# Editing a nanobody against the ADA regulatory protein

The target is the ADA regulatory protein (methylated-DNA-protein-cysteine methyltransferase) from Gammaproteobacteria.

Target sequence, possibly a single domain: MKITDSMQCDIWYQALLERAVEYTGVFFVGVKTTGVFCISVCRARKPRRENVEFYNDFKSALDAGFRPCKVCRPTENARTAPAFVETSAPPAARSSKGPPQR

Starting nanobody, numbered sequentially: QWQLVESGGGLVQAGGSLRLSCTASGFTISTFLMGWYRQTAGNEREWVAAITTDGLTSYADSVKGRFTISRDNAKNTVYLQMNSLKPEDTAVYYCAAVDIRRSRRGIPDYYWGQGTPVTVSS

Predicted complex (target, then binder):
């Protein structure tokens, strides 16, 4: 489905900017200016935040009228599709481990 | 052994300004998406603003044009400049560090501050 929760979209946008492999198949980004949808690891130029929409499956991106990006080939290269996570509010619980020392 | 500590909250007249700070200790914020949330009694925390590791910002519609998030990685600190404050901005403001790289099935780890109260009187 299309995901509209602003913080969830910001997390996925950050993952898109970093080309985070952990999010491959977790979301698909529809780029309104080009009409394609991509996965997080796409090497193409990254769109501005206001020009994207996020989907948790590629079928919903197709249904919305986006076509698969020819650079990242998202329908072929989505390797993991974890169960959809409902995030109408941020997680209340903290991790039992602290932040990593980076 | 880690903390996020918010400061700068207080009582302010409508139309006034406050600058909130959130300083991390025990870890560095440079690889985290940083955000501000706020909460009123009896309600869920509401997202306010976020800033990516590369400095790209986003805002809730209710605060666009009035609030500015920024980060200073050298000081391990994130800021929220709040201008043109309204009574509706009254809340406890929380800082969050979000580790997108330590996700489980697309759910990142969140690390929360203790909050700083802001009261905007009419």
């Amino acid at each position: 489905m299309k995901i509209t929760d602003s913080m969830q979209c910001d997390i996925w946008y950050q993952a898109l900017l970093e080309r985070a492999v952990e999010y491959t198949g977790v979301f698909f980004v529809g780029v309104k200016t080009t009409g394609v949808f991509c996965i997080s690891v796409c090497r193409a130029r990254k769109p501005r935040r206001e020009n994207v929409e996020f989907y948790n499956d590629f079928k919903s991106a197709l249904d919305a009228g986006f076509r698969p990006c020819k650079v990242c080939r998202p329908t072929e290269n989505a390797r993991t599709a974890p169960a959809f996570v409902e995030t109408s509010a941020p997680p209340a619980a903290r991790s039992s481990k602290g932040p990593p020392q980076r | 052994q880690w903390q996020l500590v918010e400061s700068g909250g207080g009582l302010v007249q409508a139309g006034g300004s406050l600058r909130l700070s959130c300083t991390a200790s025990g870890f560095t914020i440079s690889t985290f998406l940083m955000g501000w949330y706020r909460q009123t009694a009896g309600n869920e925390r509401e997202w306010v603003a976020a800033i990516t590791t590369d400095g790209l910002t986003s805002y809730a519609d209710s605060v666009k044009g009035r609030f500015t998030i920024s980060r200073d990685n050298a000081k391990n600190t994130v800021y929220l400049q709040m201008n043109s404050l309204k009574p509706e901005d009254t809340a406890v403001y929380y800082c969050a560090a979000v580790d997108i790289r330590r996700s489980r099935r697309g759910i990142p780890d969140y690390y929360w501050g203790q909050g700083t109260p802001v009261t905007v009187s009419s």

Every structure and binding verdict here comes from computation, with nothing measured.

## T53S

T53S in CDR2 is predicted to strengthen binding greatly, and it becomes the incumbent. Serine keeps the backbone and side-chain hydrogen bonds to Q14 on a target helix, giving up threonine's packing there. Dropping the methyl may let the loops settle differently: binder T31 and S103 gain hydrogen bonds to target Q14 and Y23, and binder D54 reaches target L17, although some other contacts lapse.

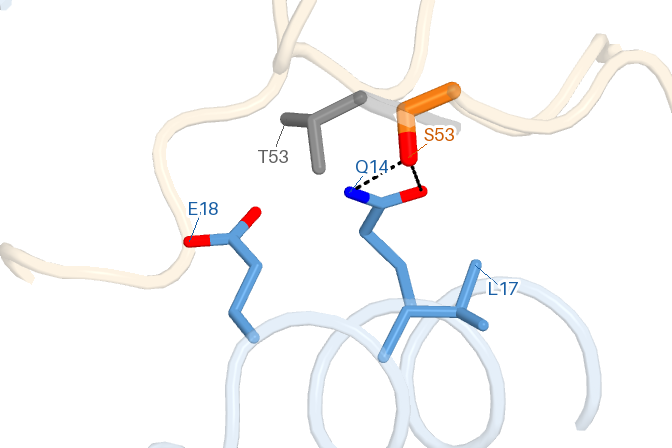
T53S beside target Q14, L17 and E18, with the old side chain gray, the new one orange and the target's residues blue. In every panel, a dashed line is a polar contact in that particular model; the text goes by what most predictions agree on, which may be fewer bonds.

## S103A

S103A in CDR3 is predicted to be very harmful. Alanine still rests against target Y23 but cannot hydrogen-bond to it, and binder L33 and D54 lose contact with target Q14 and L17. The missing hydroxyl and these wider shifts probably share the blame. Serine stays.

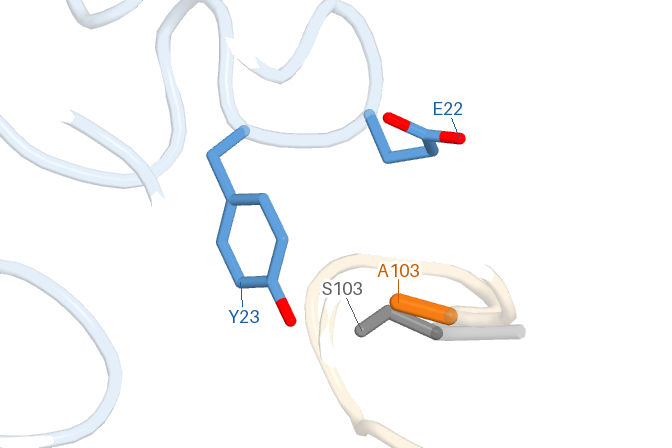
S103A next to target E22 and Y23.

## I100V and D109Y

Together, I100V and D109Y in CDR3 are predicted to strengthen binding, and both carry forward. The shorter valine gives up target I11 but still sits against Q14, A15, E18 and Y23. Tyrosine lies against target S95, which aspartate only grazed. Neither edit can take sole credit. Binder S103 loses its hydrogen bond to target Y23 here, so that bond is apparently not essential.

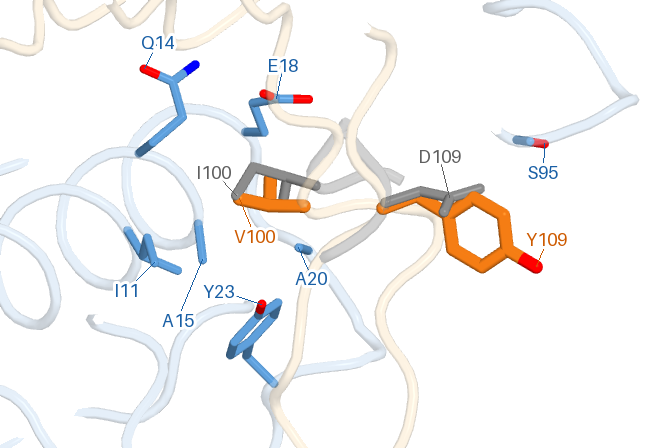
I100V and D109Y with target I11, Q14, A15, E18, Y23 and S95.

## T31Q and R101N

Pairing T31Q in CDR1 with R101N in CDR3 is predicted to weaken binding, so the incumbent stands. Glutamine preserves the backbone hydrogen bond to target Q14. Asparagine replaces arginine's salt bridge and packing at target E18 with a neutral hydrogen bond, which looks like the likelier cost.

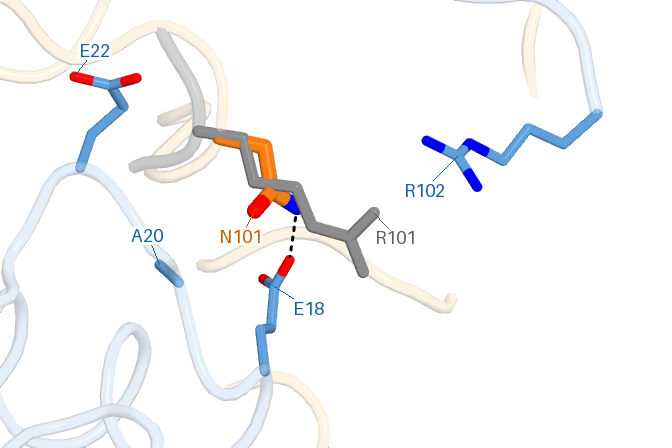
R101N near target E18, A20, E22 and R102.

## S53M and G106V

The variant with S53M and G106V is predicted to bind more weakly and is dropped. Methionine leans on target Q14 and L17, and valine in CDR3 meets target V26. Serine's side-chain hydrogen bond to target Q14 disappears, however, and the added hydrophobic contact may be a poor trade for a small polar residue.

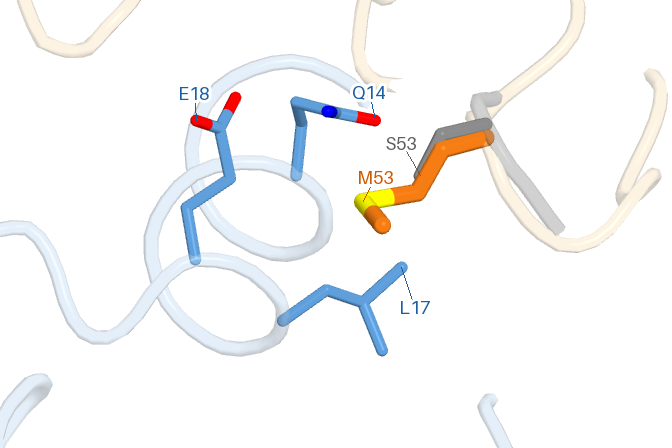
S53M beside target Q14, L17 and E18.

## F32A and R101Y

F32A with R101Y is predicted to be harmful. In CDR1, alanine loses phenylalanine's contact with target R102. Tyrosine only brushes target E18 and E22, so the salt bridge goes again, and binder framework residues Y37 and W112 leave target P90. Any of these losses could contribute, and neither edit is kept.

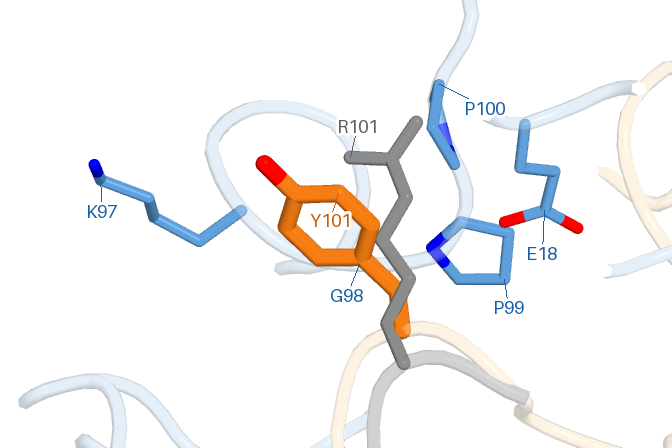
R101Y with target E18 and K97 to P100, the old binder overlaid on the new pose.

## T52K

T52K in CDR2 is predicted to weaken binding sharply and is rejected. Threonine lies close to target D10, Y13, Q14 and L17 while hardly touching them. The variant cannot be placed reliably, so its contacts are unknown, but a long, charged side chain may not fit there.

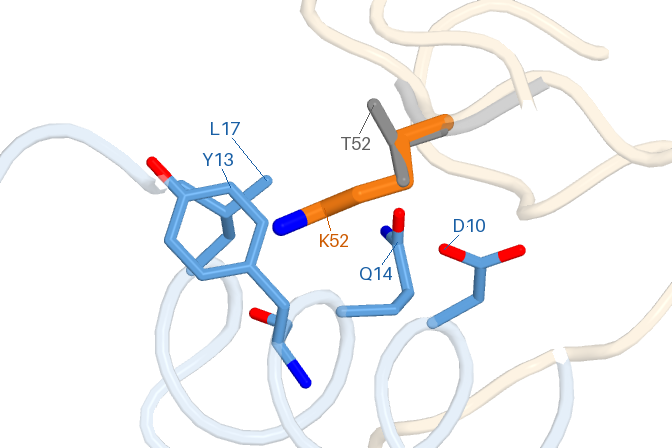
T52K overlaid on the earlier design's pose, near target D10, Y13, Q14 and L17.

## T52D and R105G

Predicted binding weakens with T52D and R105G, leaving the incumbent in place. Aspartate only skims target Y13, Q14 and L17, while glycine in CDR3 gives up faint contact with target A83 and V85. An acid near target D10 could be unfavorable, though binder Y37 and A50 also lose their packing on target P90 and M7.

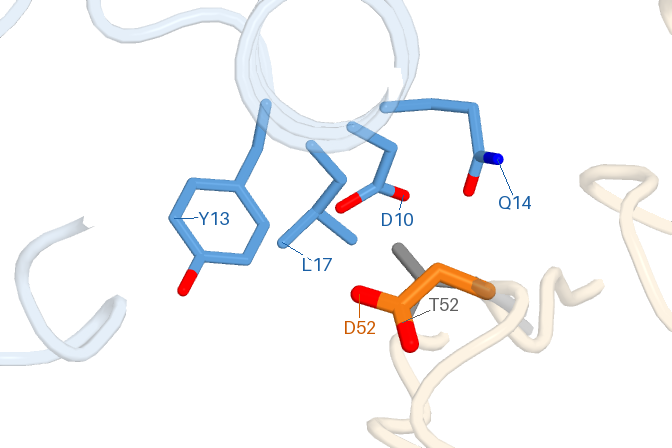
T52D among target D10, Y13, Q14 and L17.

## T31Y and S103Y

T31Y plus S103Y is predicted to be harmful, and both are discarded. Binder position 31 loses its backbone hydrogen bond to target Q14, and position 103 comes off target Y23 without finding a steady partner. The rings may be too bulky for these loops to stay close to the target.

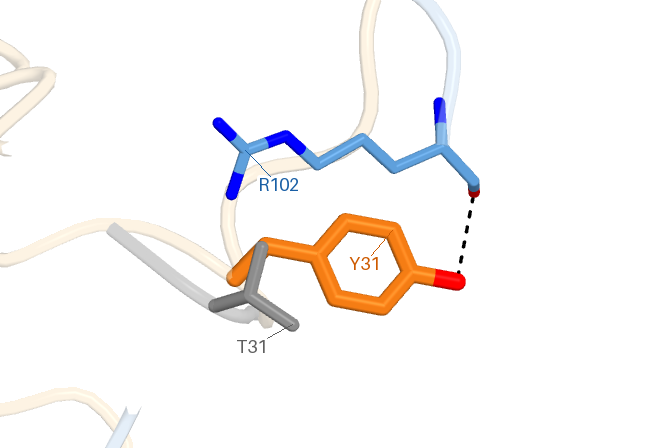
T31Y shown with target R102.

## L33Y and D54F

Combining L33Y in CDR1 with D54F in CDR2 is predicted to weaken binding greatly. The incumbent, which stays, has leucine against target D10, I11 and Q14, and aspartate against target L17. No trustworthy pose emerges for the variant. Crowding along the helix is plausible but cannot be pinned on either ring.

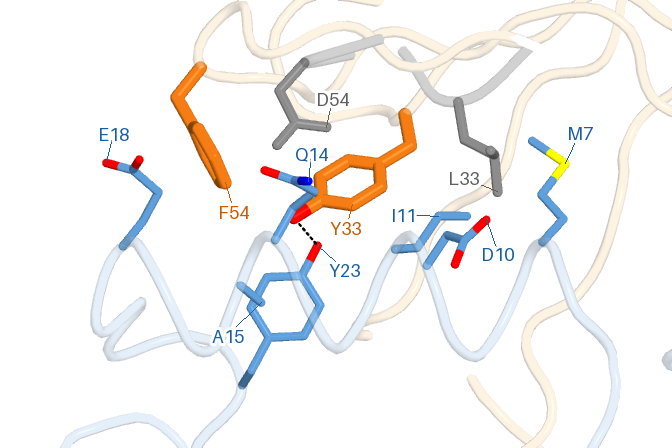
L33Y and D54F with target M7, D10, I11 and Q14.

## S53K and Y110A

S53K and Y110A are together predicted to be very harmful, and neither survives. They remove the hydroxyl that bonds to target Q14 and the CDR3 ring that lies on target P90 and P91. The modelled complex is too uncertain to show which loss matters more.

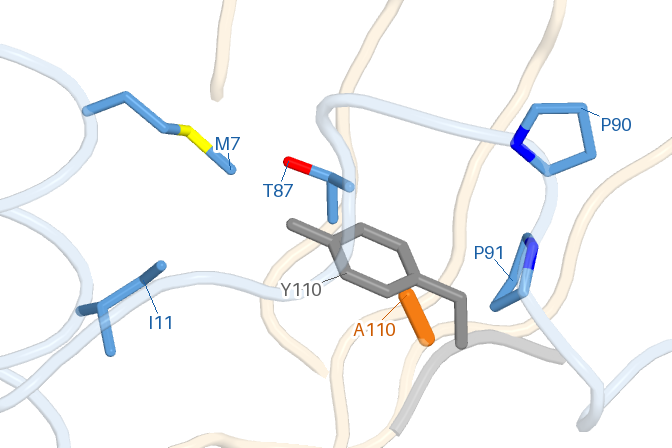
Y110A near target M7, I11, T87, P90 and P91.

## F32E and L33T

A large drop in predicted binding follows F32E and L33T, so the incumbent holds. Phenylalanine had touched target R102, and leucine had covered target D10, I11 and Q14. Making both polar probably strips useful packing from CDR1, though there is no dependable pose to confirm it.

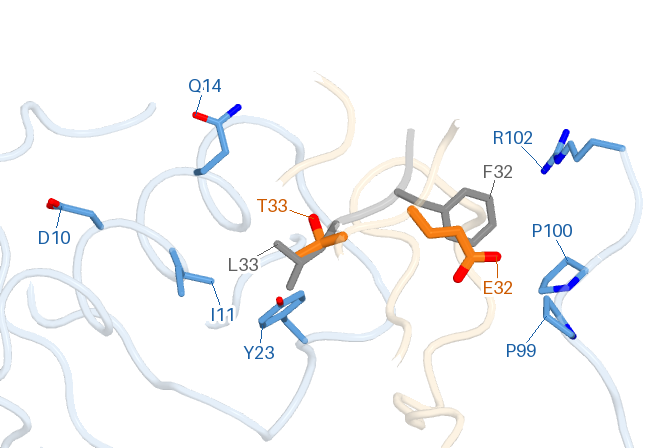
F32E and L33T with target D10, I11, Q14 and R102.

## R105N

R105N is predicted to be harmless, but it brings no clear gain and is not adopted. Arginine only grazes target A83 and V85, and asparagine is similarly loose against A83. This side chain appears to contribute little.

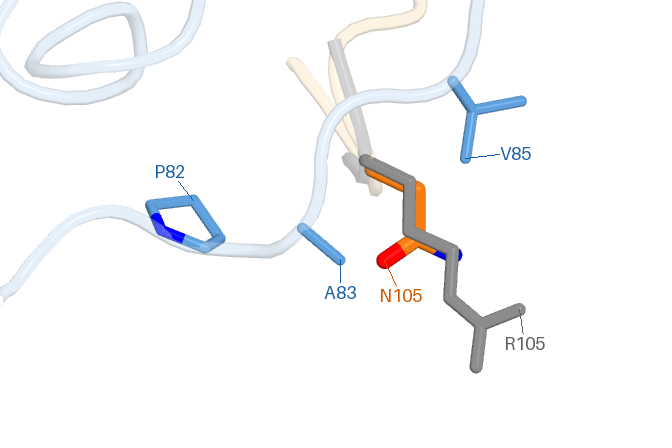
R105N beside target P82, A83 and V85.

## L56H and R105G

L56H in CDR2, paired with R105G, is predicted to be helpful, making this variant the incumbent. Histidine rests on target R49 as leucine did, and glycine scarcely reaches target A83, so the direct contacts explain little. The benefit may be indirect, as binder D54 gains a hydrogen bond to target Y13 and binder S103 regains its bond to target Y23. Neither edit is tested alone.

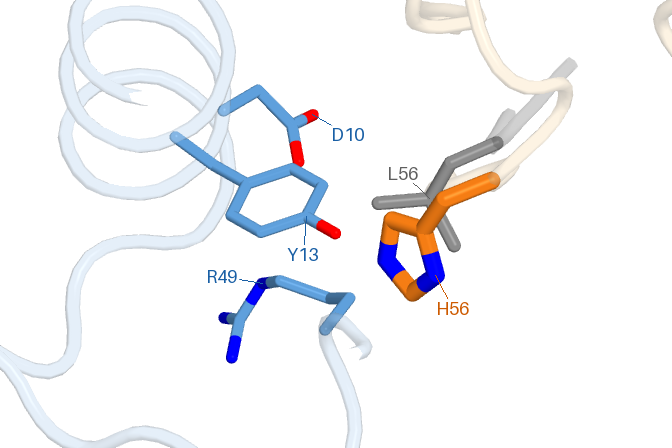
L56H near target D10, Y13 and R49.

## Y110F

Y110F leaves predicted binding about the same, and tyrosine stays. In this incumbent the ring only brushes target M7 and I11, and phenylalanine makes no lasting contact, so the hydroxyl seems dispensable.

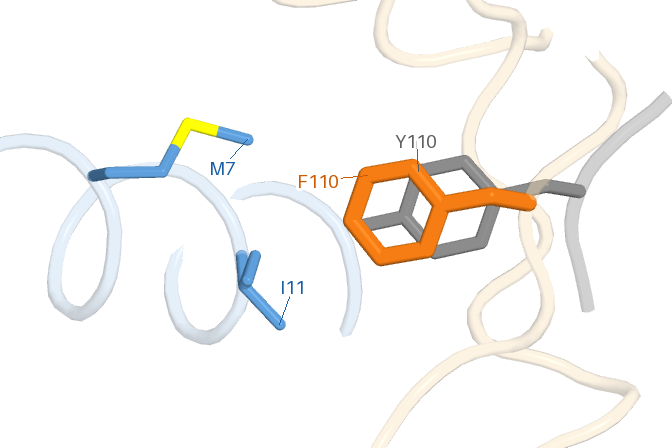
Y110F with target M7 and I11.

## L33F and S53G

L33F with S53G is predicted to weaken binding and is set aside. Phenylalanine covers target D10, I11 and Q14 just as leucine does. Glycine keeps the backbone hydrogen bond to target Q14 but loses the side-chain one, a plausible cost. Binder R101's packing on target E18 and binder S103's bond to target Y23 also go.

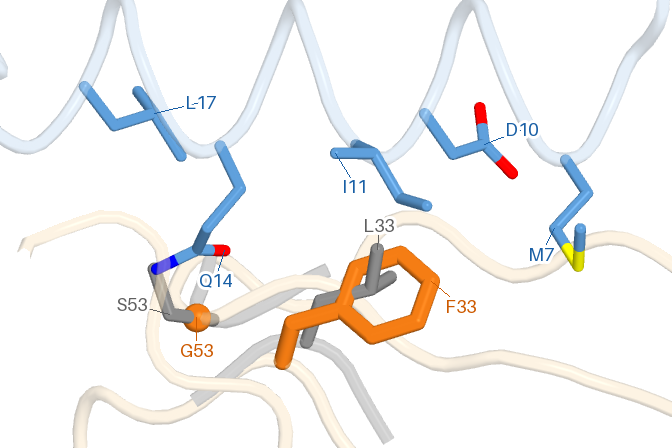
L33F and S53G beside target D10, I11, Q14 and L17.

## V100W and Y109E

V100W and Y109E are jointly predicted to be very harmful, so neither is kept. Tryptophan retains valine's partners, adding target A20 and a backbone hydrogen bond to target Y23. Glutamate still touches target S95 but loses tyrosine's hydrogen bond to its backbone, and binder R101 stops packing on target E18. These contacts do not fully explain so large a drop.

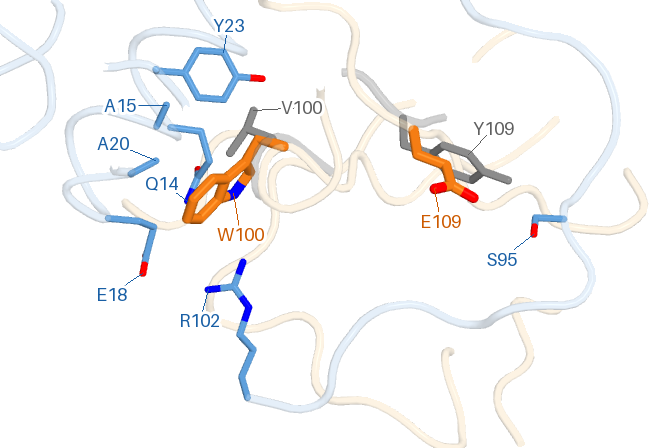
V100W and Y109E with target Q14, E18, A20, Y23 and S95.

## T53S, L56H, I100V, R105G and D109Y together

The best design overall carries these five edits. Its modelled interface is confident, and it is predicted to bind far more strongly than the start.

Final sequence: QWQLVESGGGLVQAGGSLRLSCTASGFTISTFLMGWYRQTAGNEREWVAAITSDGHTSYADSVKGRFTISRDNAKNTVYLQMNSLKPEDTAVYYCAAVDVRRSRGGIPYYYWGQGTPVTVSS

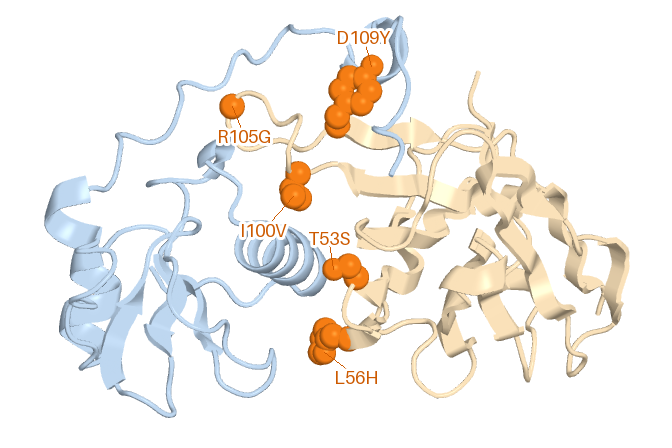
The whole final complex, with the target pale blue, the binder pale orange and side chains that differ from the start as orange spheres.

## What this target wants

The predictions favor a close fit along the target's helical face from D10 to E18, centered on Q14. On the binder, the clearest preference is serine at 53, which bonds to target Q14 with minimal bulk. Serine also beats alanine at 103, facing target Y23, and threonine beats lysine at 52.

Paired edits give less certain support to leucine at binder position 33, compact valine at 100, arginine at 101 for the salt bridge to target E18, and tyrosine at 109 against target S95. Binder T31, D54 and H56 extend the favored interface at target Q14, Y13 and R49, respectively. Position 105 appears tolerant, and 110 accepts phenylalanine.

The predictions disfavor variants that put charge at binder position 52, replace S53 or L33, remove the charge at 101, or bring large rings to 31, 54, 100 or 103. Added packing alone is an unreliable guide here, and the predictions generally favor modest side chains that preserve the hydrogen bonds along the helix.